Target, phosphoribosylglycinamide formyltransferase from Chloroflexota (possibly a single domain of it): MAEQLRELARRIALALPETTESSDHNPAHSAFKVRDKTFCWFLNNHHGDGRIALVMKGMPGAQGVLVDADPARFFVPPYVGHKGWIGLRLDLPDVDWDQAEMLLTEAWRATAPKRVAALLEAAGPRP

Starting binder, a 112-residue nanobody: EVQLVESGGGLVQAGGSLRLSCVASGITIDSNFFAWYRQPPGNERDWVATIMIFSTKYADSVKGRFTVSRDNAKNTLYLQMNSLEPEDTATYYCWDTYNQIWGQGTLVTVSS

Predicted complex (target, then binder):
């Protein structure tokens, strides 16, 4: 189960321009980085919490809205929660992968340099 | 080597429909994000749509008229264009966002 969920997260994250994956000293975890800056972690039982989750950089105000709307699925992650990062559980039934993809892409966009972010949007890549 | 080859362009009357194809080789169409861009004659290239793993985004000018889809069995990306307008006249390109590879383009001309 955890590796299947990790693979879905990897398909999204590694499709984003200039994104790489690192274990950051834990082979059960993935850090997804753009230009060496982490925008998302895949975490399996982090600090024994019994969750499989994405922890993603959040847009201003998004953490509060998401956690208030669905506290079973969204949580304030430790260590980075004070920075507005968003925890999303993947180990519940009926994970909304459209929403996960959007949040992960927004985290990447907020972290990527403007030139890199433009590769995905209306500014367009050069041939 | 990775290649993208567009086809299906042509002349169509305003209000008509056309489906473009982008056949991939050297990569599977069910991974990566792919995009459609278009370049009107004498103008810069404009973004049309991006298909991601689970969702698809469209430029405001084409929302509700254009649809992107994947056919994994044929390793092909489609752009279904309905309710075509003369302003849709352009060379259409598919784009592999991760590998940064363009196709050769296919010309669409929409006549009044």
């Amino acid at each position: 189960m955890a590796e299947q969920l990790r693979e879905l997260a990897r398909r999204i994250a590694l499709a984003l321009p200039e994104t790489t994956e690192s274990s950051d000293h834990n082979p059960a975890h993935s850090a997804f980085k753009v230009r060496d800056k982490t925008f998302c972690w895949f975490l399996n039982n982090h600090h024994g919490d019994g969750r499989i989750a994405l922890v993603m950089k959040g847009m201003p105000g998004a953490q509060g809205v998401l956690v208030d709307a669905d506290p079973a699925r969204f949580f304030v992650p430790p260590y980075v929660g004070h920075k507005g990062w968003i925890g999303l559980r993947l180990d519940l039934p009926d994970v909304d992968w459209d929403q996960a993809e959007m949040l992960l892409t927004e985290a990447w966009r907020a972290t990527a340099p403007k030139r890199v972010a433009a590769l995905l949007e209306a500014a367009g890549p050069r041939p | 080597e990775v290649q993208l080859v567009e086809s299906g362009g042509g002349l169509v009357q305003a209000g008509g429909s056309l489906r473009l194809s982008c056949v991939a080789s050297g990569i599977t169409i069910d991974s990566n994000f792919f995009a459609w861009y278009r370049q009107p004659p004498g103008n810069e290239r404009d973004w049309v749509a991006t298909i991601m793993i689970f969702s698809t985004k469209y430029a405001d000018s084409v929302k509700g008229r254009f649809t992107v889809s994947r056919d994994n069995a044929k390793n092909t990306l489609y752009l279904q264009m309905n309710s075509l307008e003369p302003e849709d006249t352009a060379t259409y390109y598919c784009w592999d966002t991760y590998n940064q590879i363009w196709g050769q383009g296919t010309l669409v001309t929409v006549s009044s």

The target site includes helical residues from Leu8 to Ala15, Trp97 to Thr105 and Leu119 to Ala123, plus the loop residues Leu16, Pro17, Gly124, Pro125 and Pro127. Numbering is sequential along each chain and follows no antibody scheme. All structures and changes in binding come from computation, with nothing measured. Each mutant is built on and compared with the current lead, initially the starting nanobody.

How does p.Ile53Leu/p.Phe54Tyr/p.Tyr98Phe compare with the starting design in predicted affinity?

Result: It falls far short, with no reliable bound model. Originally, Ile53 in CDR2 rests on target Arg11 and Ile12, Phe54 meets target Ile12, Trp97, Asp98 and Glu101, and Tyr98 in CDR3 only grazes the surface. The CDR2 mutations seem the likelier cause, but neither is isolated.

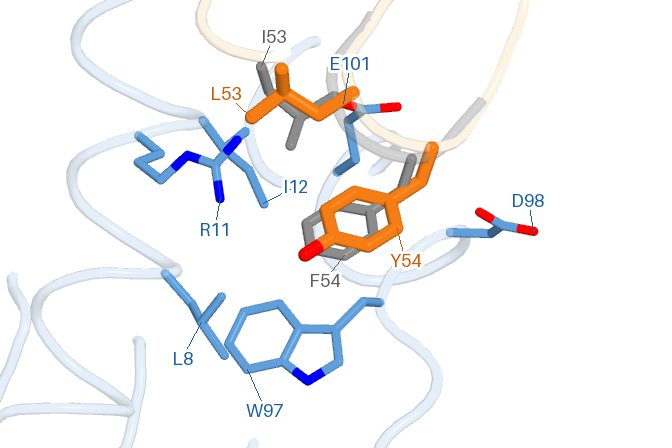
Close-up of p.Ile53Leu/p.Phe54Tyr, with old side chains gray, new ones orange and target residues, including Ile12, Trp97 and Glu101, blue. In every panel, a dashed line is a polar contact in that particular model; some don't hold up in repeat predictions, and the text doesn't count them.

Would p.Phe33Met/p.Ser55His/p.Thr97Ala be a step backward for this binder?

Result: Yes, predicted binding worsens greatly, and the nanobody cannot be placed with confidence. In the current lead, Phe33 and Thr97 both contact target Leu120, while the Ser55 hydroxyl hydrogen-bonds to target Glu101. The mutant may disturb both kinds of interaction.

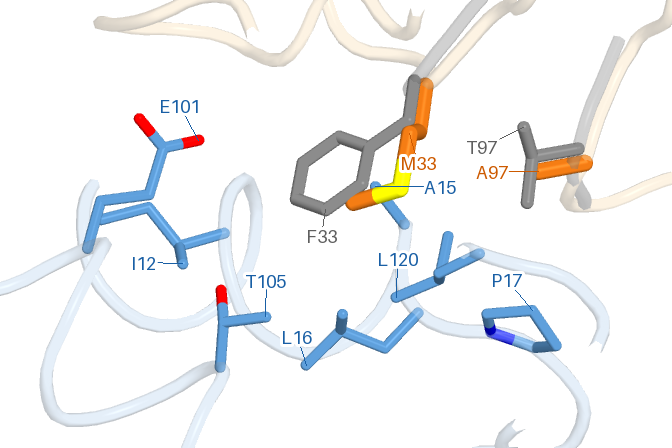
Close-up of p.Phe33Met/p.Thr97Ala with target Ala15, Leu16, Pro17 and Leu120.

Can you say whether p.Phe54Ala raises predicted binding?

Result: It doesn't; it lowers it sharply, leaving no convincing complex. Alanine retains the backbone that hydrogen-bonds to target Glu101, but lacks the ring that lies against target Ile12 and Trp97. This suggests that the ring is a hydrophobic anchor.

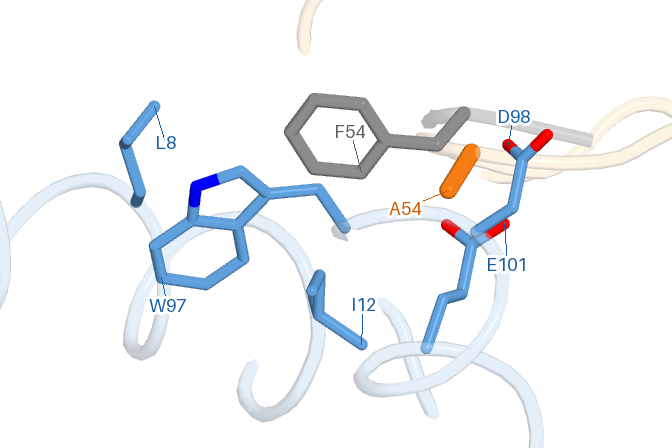
The p.Phe54Ala mutant laid onto the earlier pose, with target Leu8, Ile12 and Trp97.

Is p.Asn32Tyr expected to be affinity-enhancing or affinity-reducing?

Result: It is expected to be enhancing, and the mutant becomes the current lead. Asn32 in CDR1 skims target Ala15, and tyrosine skims both Leu14 and Ala15. The ring may cover a little more nonpolar surface, though such light contacts hardly explain the gain.

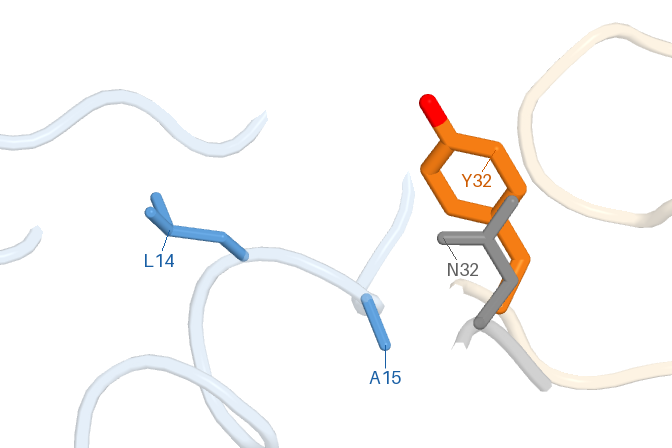
Close-up of p.Asn32Tyr with target Leu14 and Ala15.

How does the modelled affinity of p.Ser31Gly/p.Phe33Asn/p.Thr97Arg compare with that of the current lead?

Result: It falls short. Binder position 31 stays peripheral, while Asn33 gives up phenylalanine's packing against target Ala15, Leu16 and Leu120. Binder Arg97 adds a hydrogen bond to the target's Leu120 backbone, and binder Asp30 gains a salt bridge with target Arg11. These additions may fail to repay the lost hydrophobic contact.

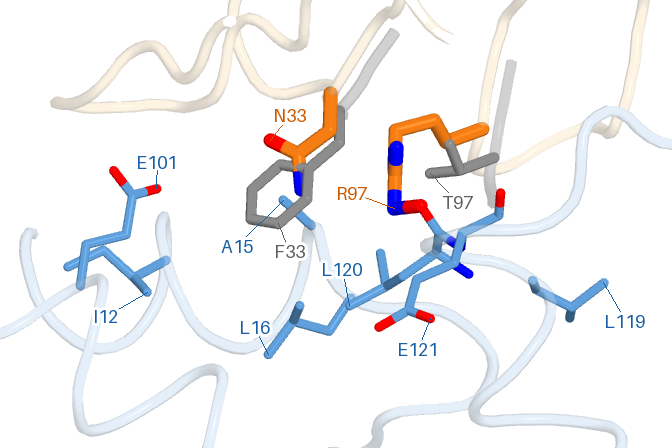
Close-up of p.Phe33Asn/p.Thr97Arg with target Ala15, Leu16 and Leu120.

Would p.Met52Arg/p.Phe54Tyr/p.Gln100Leu set the binder back?

Result: Yes, computed binding is far worse, and no dependable pose emerges. Beforehand, binder Met52 contacts target Glu101, Gln100 contacts target Leu119, and Phe54 nestles among target Leu8, Ile12 and Trp97. A tyrosine hydroxyl could be costly to bury there, which fits both Tyr54 mutants, though each carries other mutations.

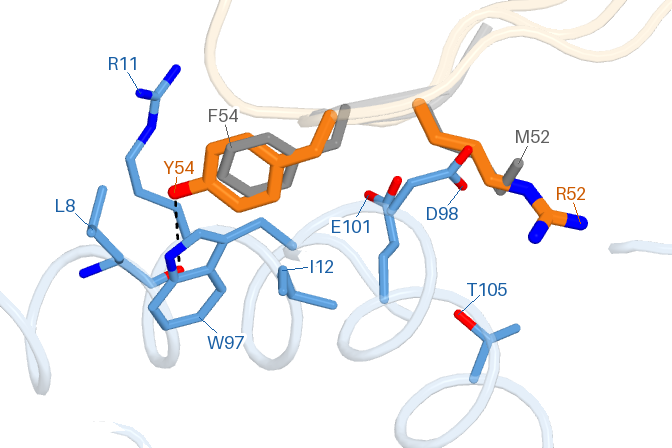
Close-up of p.Met52Arg/p.Phe54Tyr with target Leu8, Ile12, Trp97 and Glu101.

Does p.Thr97Ser raise predicted binding?

Result: It doesn't; it lowers it. Binder Thr97 presses against target Leu120, whereas serine, one methyl group smaller, only brushes it. The neighboring binder Tyr98 also loses its packing with target Leu16 and Pro17, so the methyl may help seat CDR3.

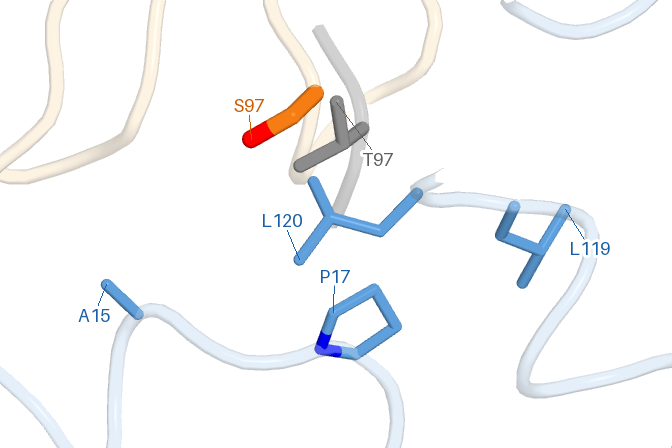
Close-up of p.Thr97Ser with target Ala15, Pro17 and Leu120.

Is p.Thr97Trp expected to enhance affinity or reduce it?

Result: It is expected to reduce it. Tryptophan keeps the contact with target Leu120 and adds Pro17 and Ala123. The wider contact does not explain the loss, though the bulky ring may fit only with strain.

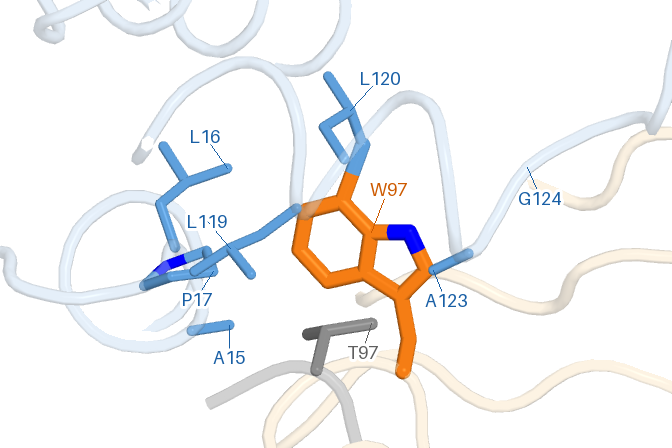
Close-up of p.Thr97Trp with target Pro17, Leu120 and Ala123.

Where does p.Thr97Met stand against the current lead in computed affinity?

Result: It falls below it. Methionine lies against target Leu120 as threonine does, and binder Asp30 gains a backbone hydrogen bond to target Arg11, so the contacts offer no clear cause. With smaller and larger replacements both losing, threonine's compact, branched shape seems to suit this version of the interface.

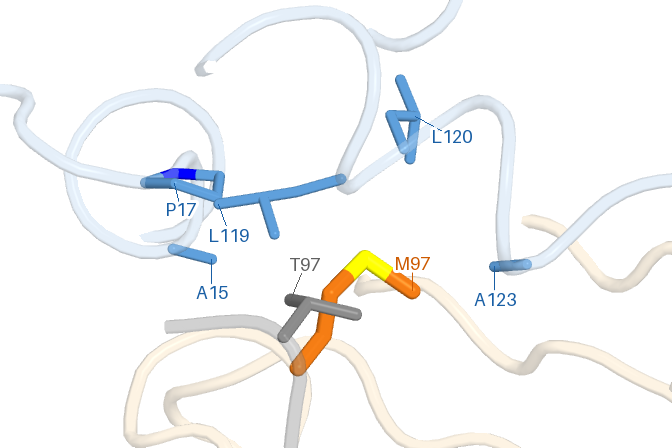
Close-up of p.Thr97Met with target Pro17, Leu119 and Leu120.

Would p.Met52His be a step backward?

Result: Yes, predicted binding worsens. Both side chains at this CDR2 position contact target Glu101. A short, rigid ring may adapt to that surface less well than a long, flexible chain.

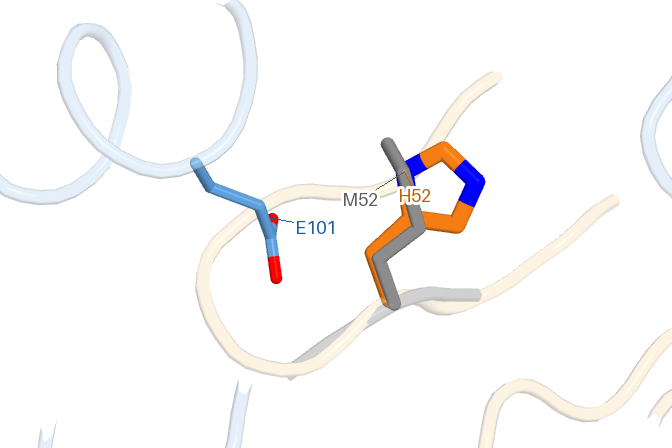
Close-up of p.Met52His with target Glu101.

Can you say whether p.Phe33Trp raises modelled binding?

Result: It does, and the mutation joins Tyr32 in the current lead. Phe33 in CDR1 contacts target Ala15, Leu16 and Leu120, whereas tryptophan spans target Thr105 and Leu120. The larger ring plausibly bridges those two helices better. Framework Tyr37 also gains a hydrogen bond to the target's Ala123 backbone.

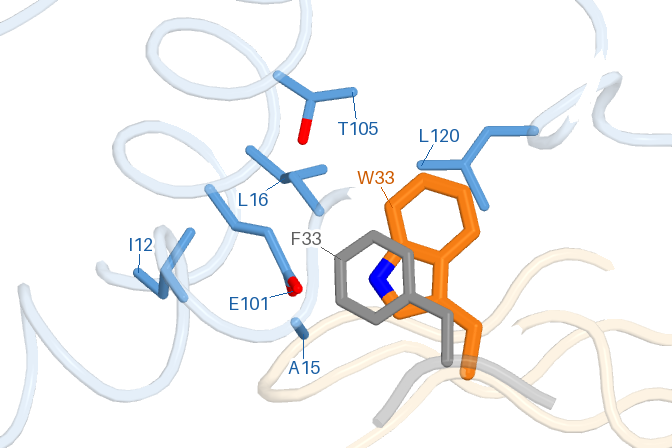
Close-up of p.Phe33Trp with target Leu16, Thr105 and Leu120.

How does p.Thr28Pro/p.Met52Arg/p.Lys57Glu compare with the current lead in predicted affinity?

Result: It matches it closely and is not carried forward. Binder position 28 makes no lasting contact either way. Arg52 stays against target Glu101, while binder positions 52 and 57 both let go of target Met102. That contact may be dispensable, or opposing effects may cancel.

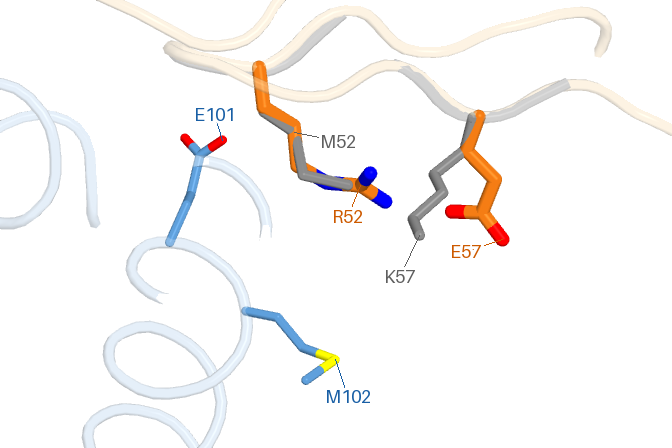
Close-up of p.Met52Arg/p.Lys57Glu with target Glu101 and Met102.

Would p.Asn99Lys be a step backward for this binder?

Result: No, it is a predicted step forward, and Lys99 is kept. Neither side chain at this CDR3 position touches the target steadily, but the pose shifts. Binder Trp33 gains target Leu16 and Ala123, Tyr37 moves its hydrogen bond to the target's Ala122 backbone, and Met52 eases off target Glu101. The benefit appears indirect.

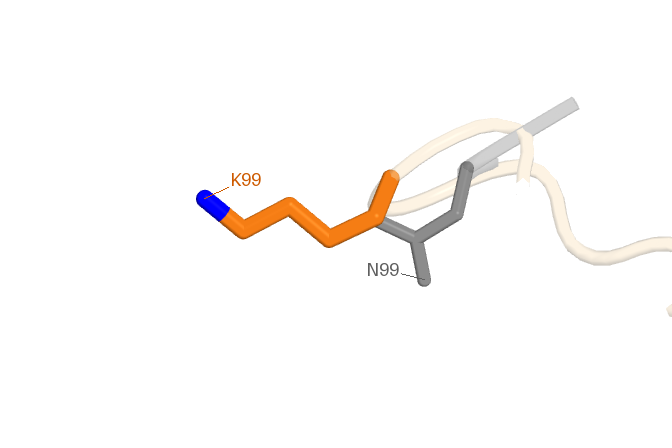
Close-up of p.Asn99Lys, with no target residue near enough to draw.

Does p.Met52Arg/p.Ser55Asn/p.Thr97Ser raise computed binding?

Result: It does, and all three mutations enter the current lead. Binder Asn55 preserves serine's hydrogen bonding to target Glu101 and trades a hydrogen bond with target Asp98 for packing. Arg52 only grazes target Glu101, though its positive charge may suit that acidic area. Binder Ser97 touches lightly, as threonine does in the shifted pose, and binder Trp95 gains target Leu120. No single mutation can take the credit, and Ser97 alone is unfavorable in an earlier lead.

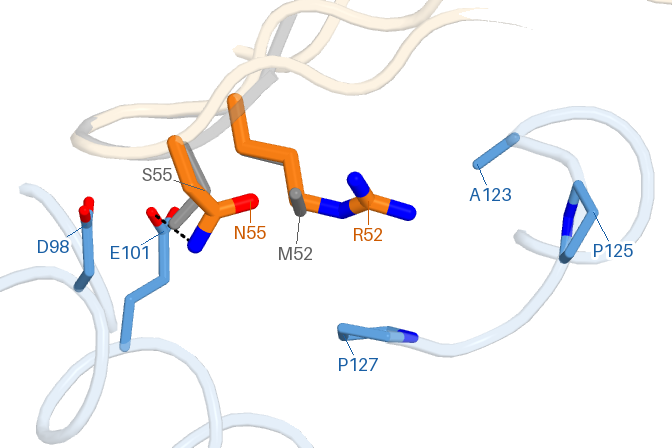
Close-up of p.Met52Arg/p.Ser55Asn with target Asp98, Glu101 and Pro125.

Is p.Ser31Gly/p.Arg52Gly/p.Ser97Thr expected to be affinity-enhancing or affinity-reducing?

Result: It is expected to be strongly reducing, and the binding mode becomes uncertain. All three original residues touch the target only lightly, so contacts explain little. The glycines may loosen CDR1 and CDR2, and removing arginine takes away a charge near target Glu101.

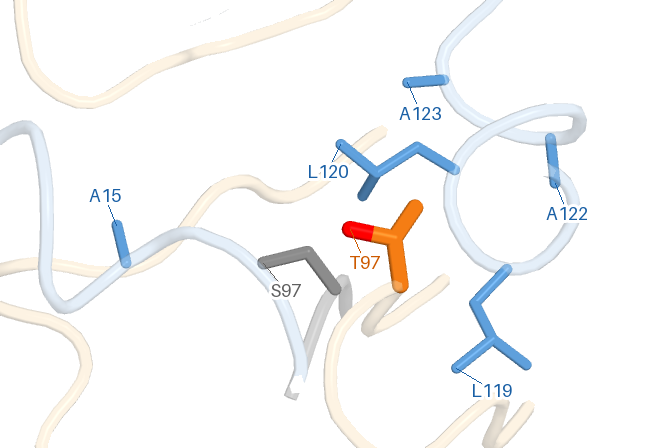
Close-up of p.Ser97Thr, laid onto the earlier pose, with target Ala15, Leu119 and Leu120.

How does p.Arg52Asn fare against the current lead in modelled affinity?

Result: It falls far short, without a trustworthy bound structure. Binder Arg52 merely brushes target Glu101, Ala123, Pro125 and Pro127, yet this single mutation shows that the position matters to the prediction. Reach and flexibility may count, perhaps alongside charge, since methionine also serves while histidine and asparagine lose ground.

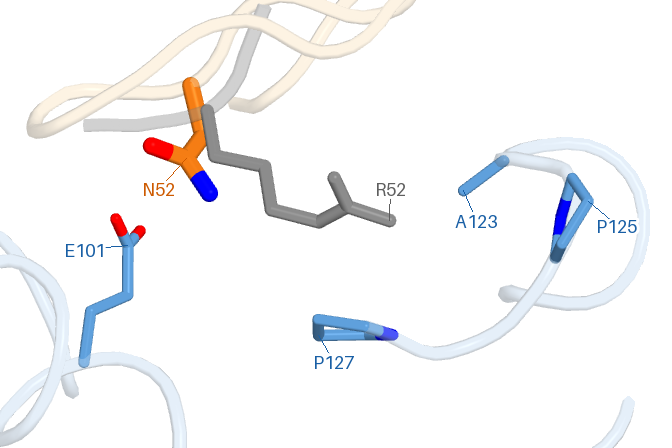
The p.Arg52Asn mutant laid onto the earlier pose, with target Glu101, Ala123, Pro125 and Pro127.

Would p.Phe54Ser set the binder back?

Result: Yes, predicted binding drops steeply, and no well-defined complex remains. Small, polar serine cannot replace the ring's contact with target Leu8, Ile12 and Trp97. Like the alanine mutant, it points to a hydrophobic patch that needs covering.

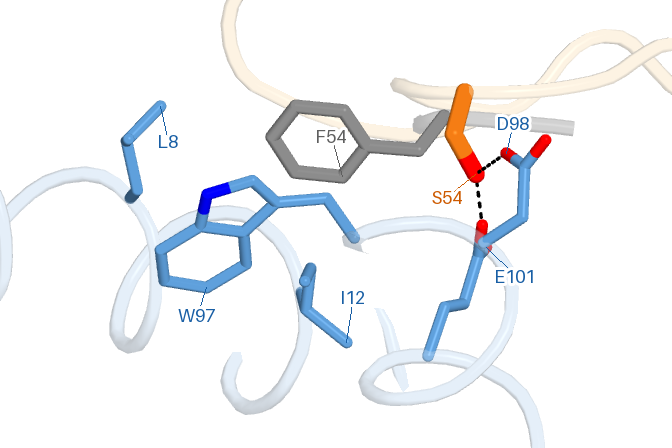
Close-up of p.Phe54Ser with target Leu8, Ile12 and Trp97.

Can you say whether p.Trp33Ile raises predicted binding?

Result: It doesn't; it lowers it. Binder Trp33 now lies against target Leu16, Thr105, Leu120 and Ala123 and hydrogen-bonds to target Glu101. Isoleucine contacts just target Ala15 and Leu120, and its side chain has no hydrogen-bond donor. Hydrophobicity alone seems insufficient here.

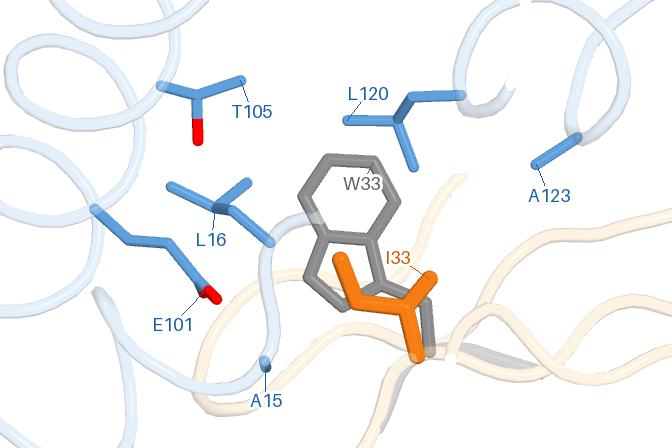
Close-up of p.Trp33Ile with target Ala15, Glu101, Thr105 and Leu120.

The best design carries p.Asn32Tyr/p.Phe33Trp/p.Met52Arg/p.Ser55Asn/p.Thr97Ser/p.Asn99Lys. Its interface is modelled with confidence, and it is predicted to bind far better than the starting nanobody.

Final sequence: EVQLVESGGGLVQAGGSLRLSCVASGITIDSYWFAWYRQPPGNERDWVATIRIFNTKYADSVKGRFTVSRDNAKNTLYLQMNSLEPEDTATYYCWDSYKQIWGQGTLVTVSS

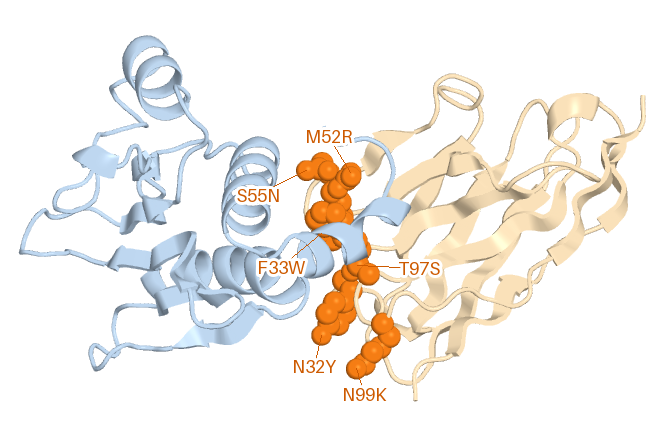
The whole final complex, with the target pale blue, the binder pale orange and side chains that differ from the start as orange spheres.

The predictions favor a binder with two aromatic anchors: phenylalanine at 54 against target Leu8, Ile12 and Trp97, and tryptophan at 33 among target Leu16, Thr105 and Leu120. Target Glu101 takes hydrogen bonds from the backbone of binder residues 53 to 55 and from the Trp33 and Asn55 side chains. Binder Tyr37, Trp47, Thr50, Trp95, Gln100 and Trp102 cover the target from Leu119 to Pro125, though none is tested alone.

Around that core, the models prefer tyrosine at binder position 32, lysine at 99 and a long, flexible side chain such as arginine at 52. Binder position 97 does best small, as threonine or, alongside Arg52 and Asn55, serine. The predictions argue against shrinking Phe54 and, less certainly, adding a hydroxyl to it. They also disfavor losing the aromatic ring at 33, shortening the side chain at 52 and adding bulk at 97.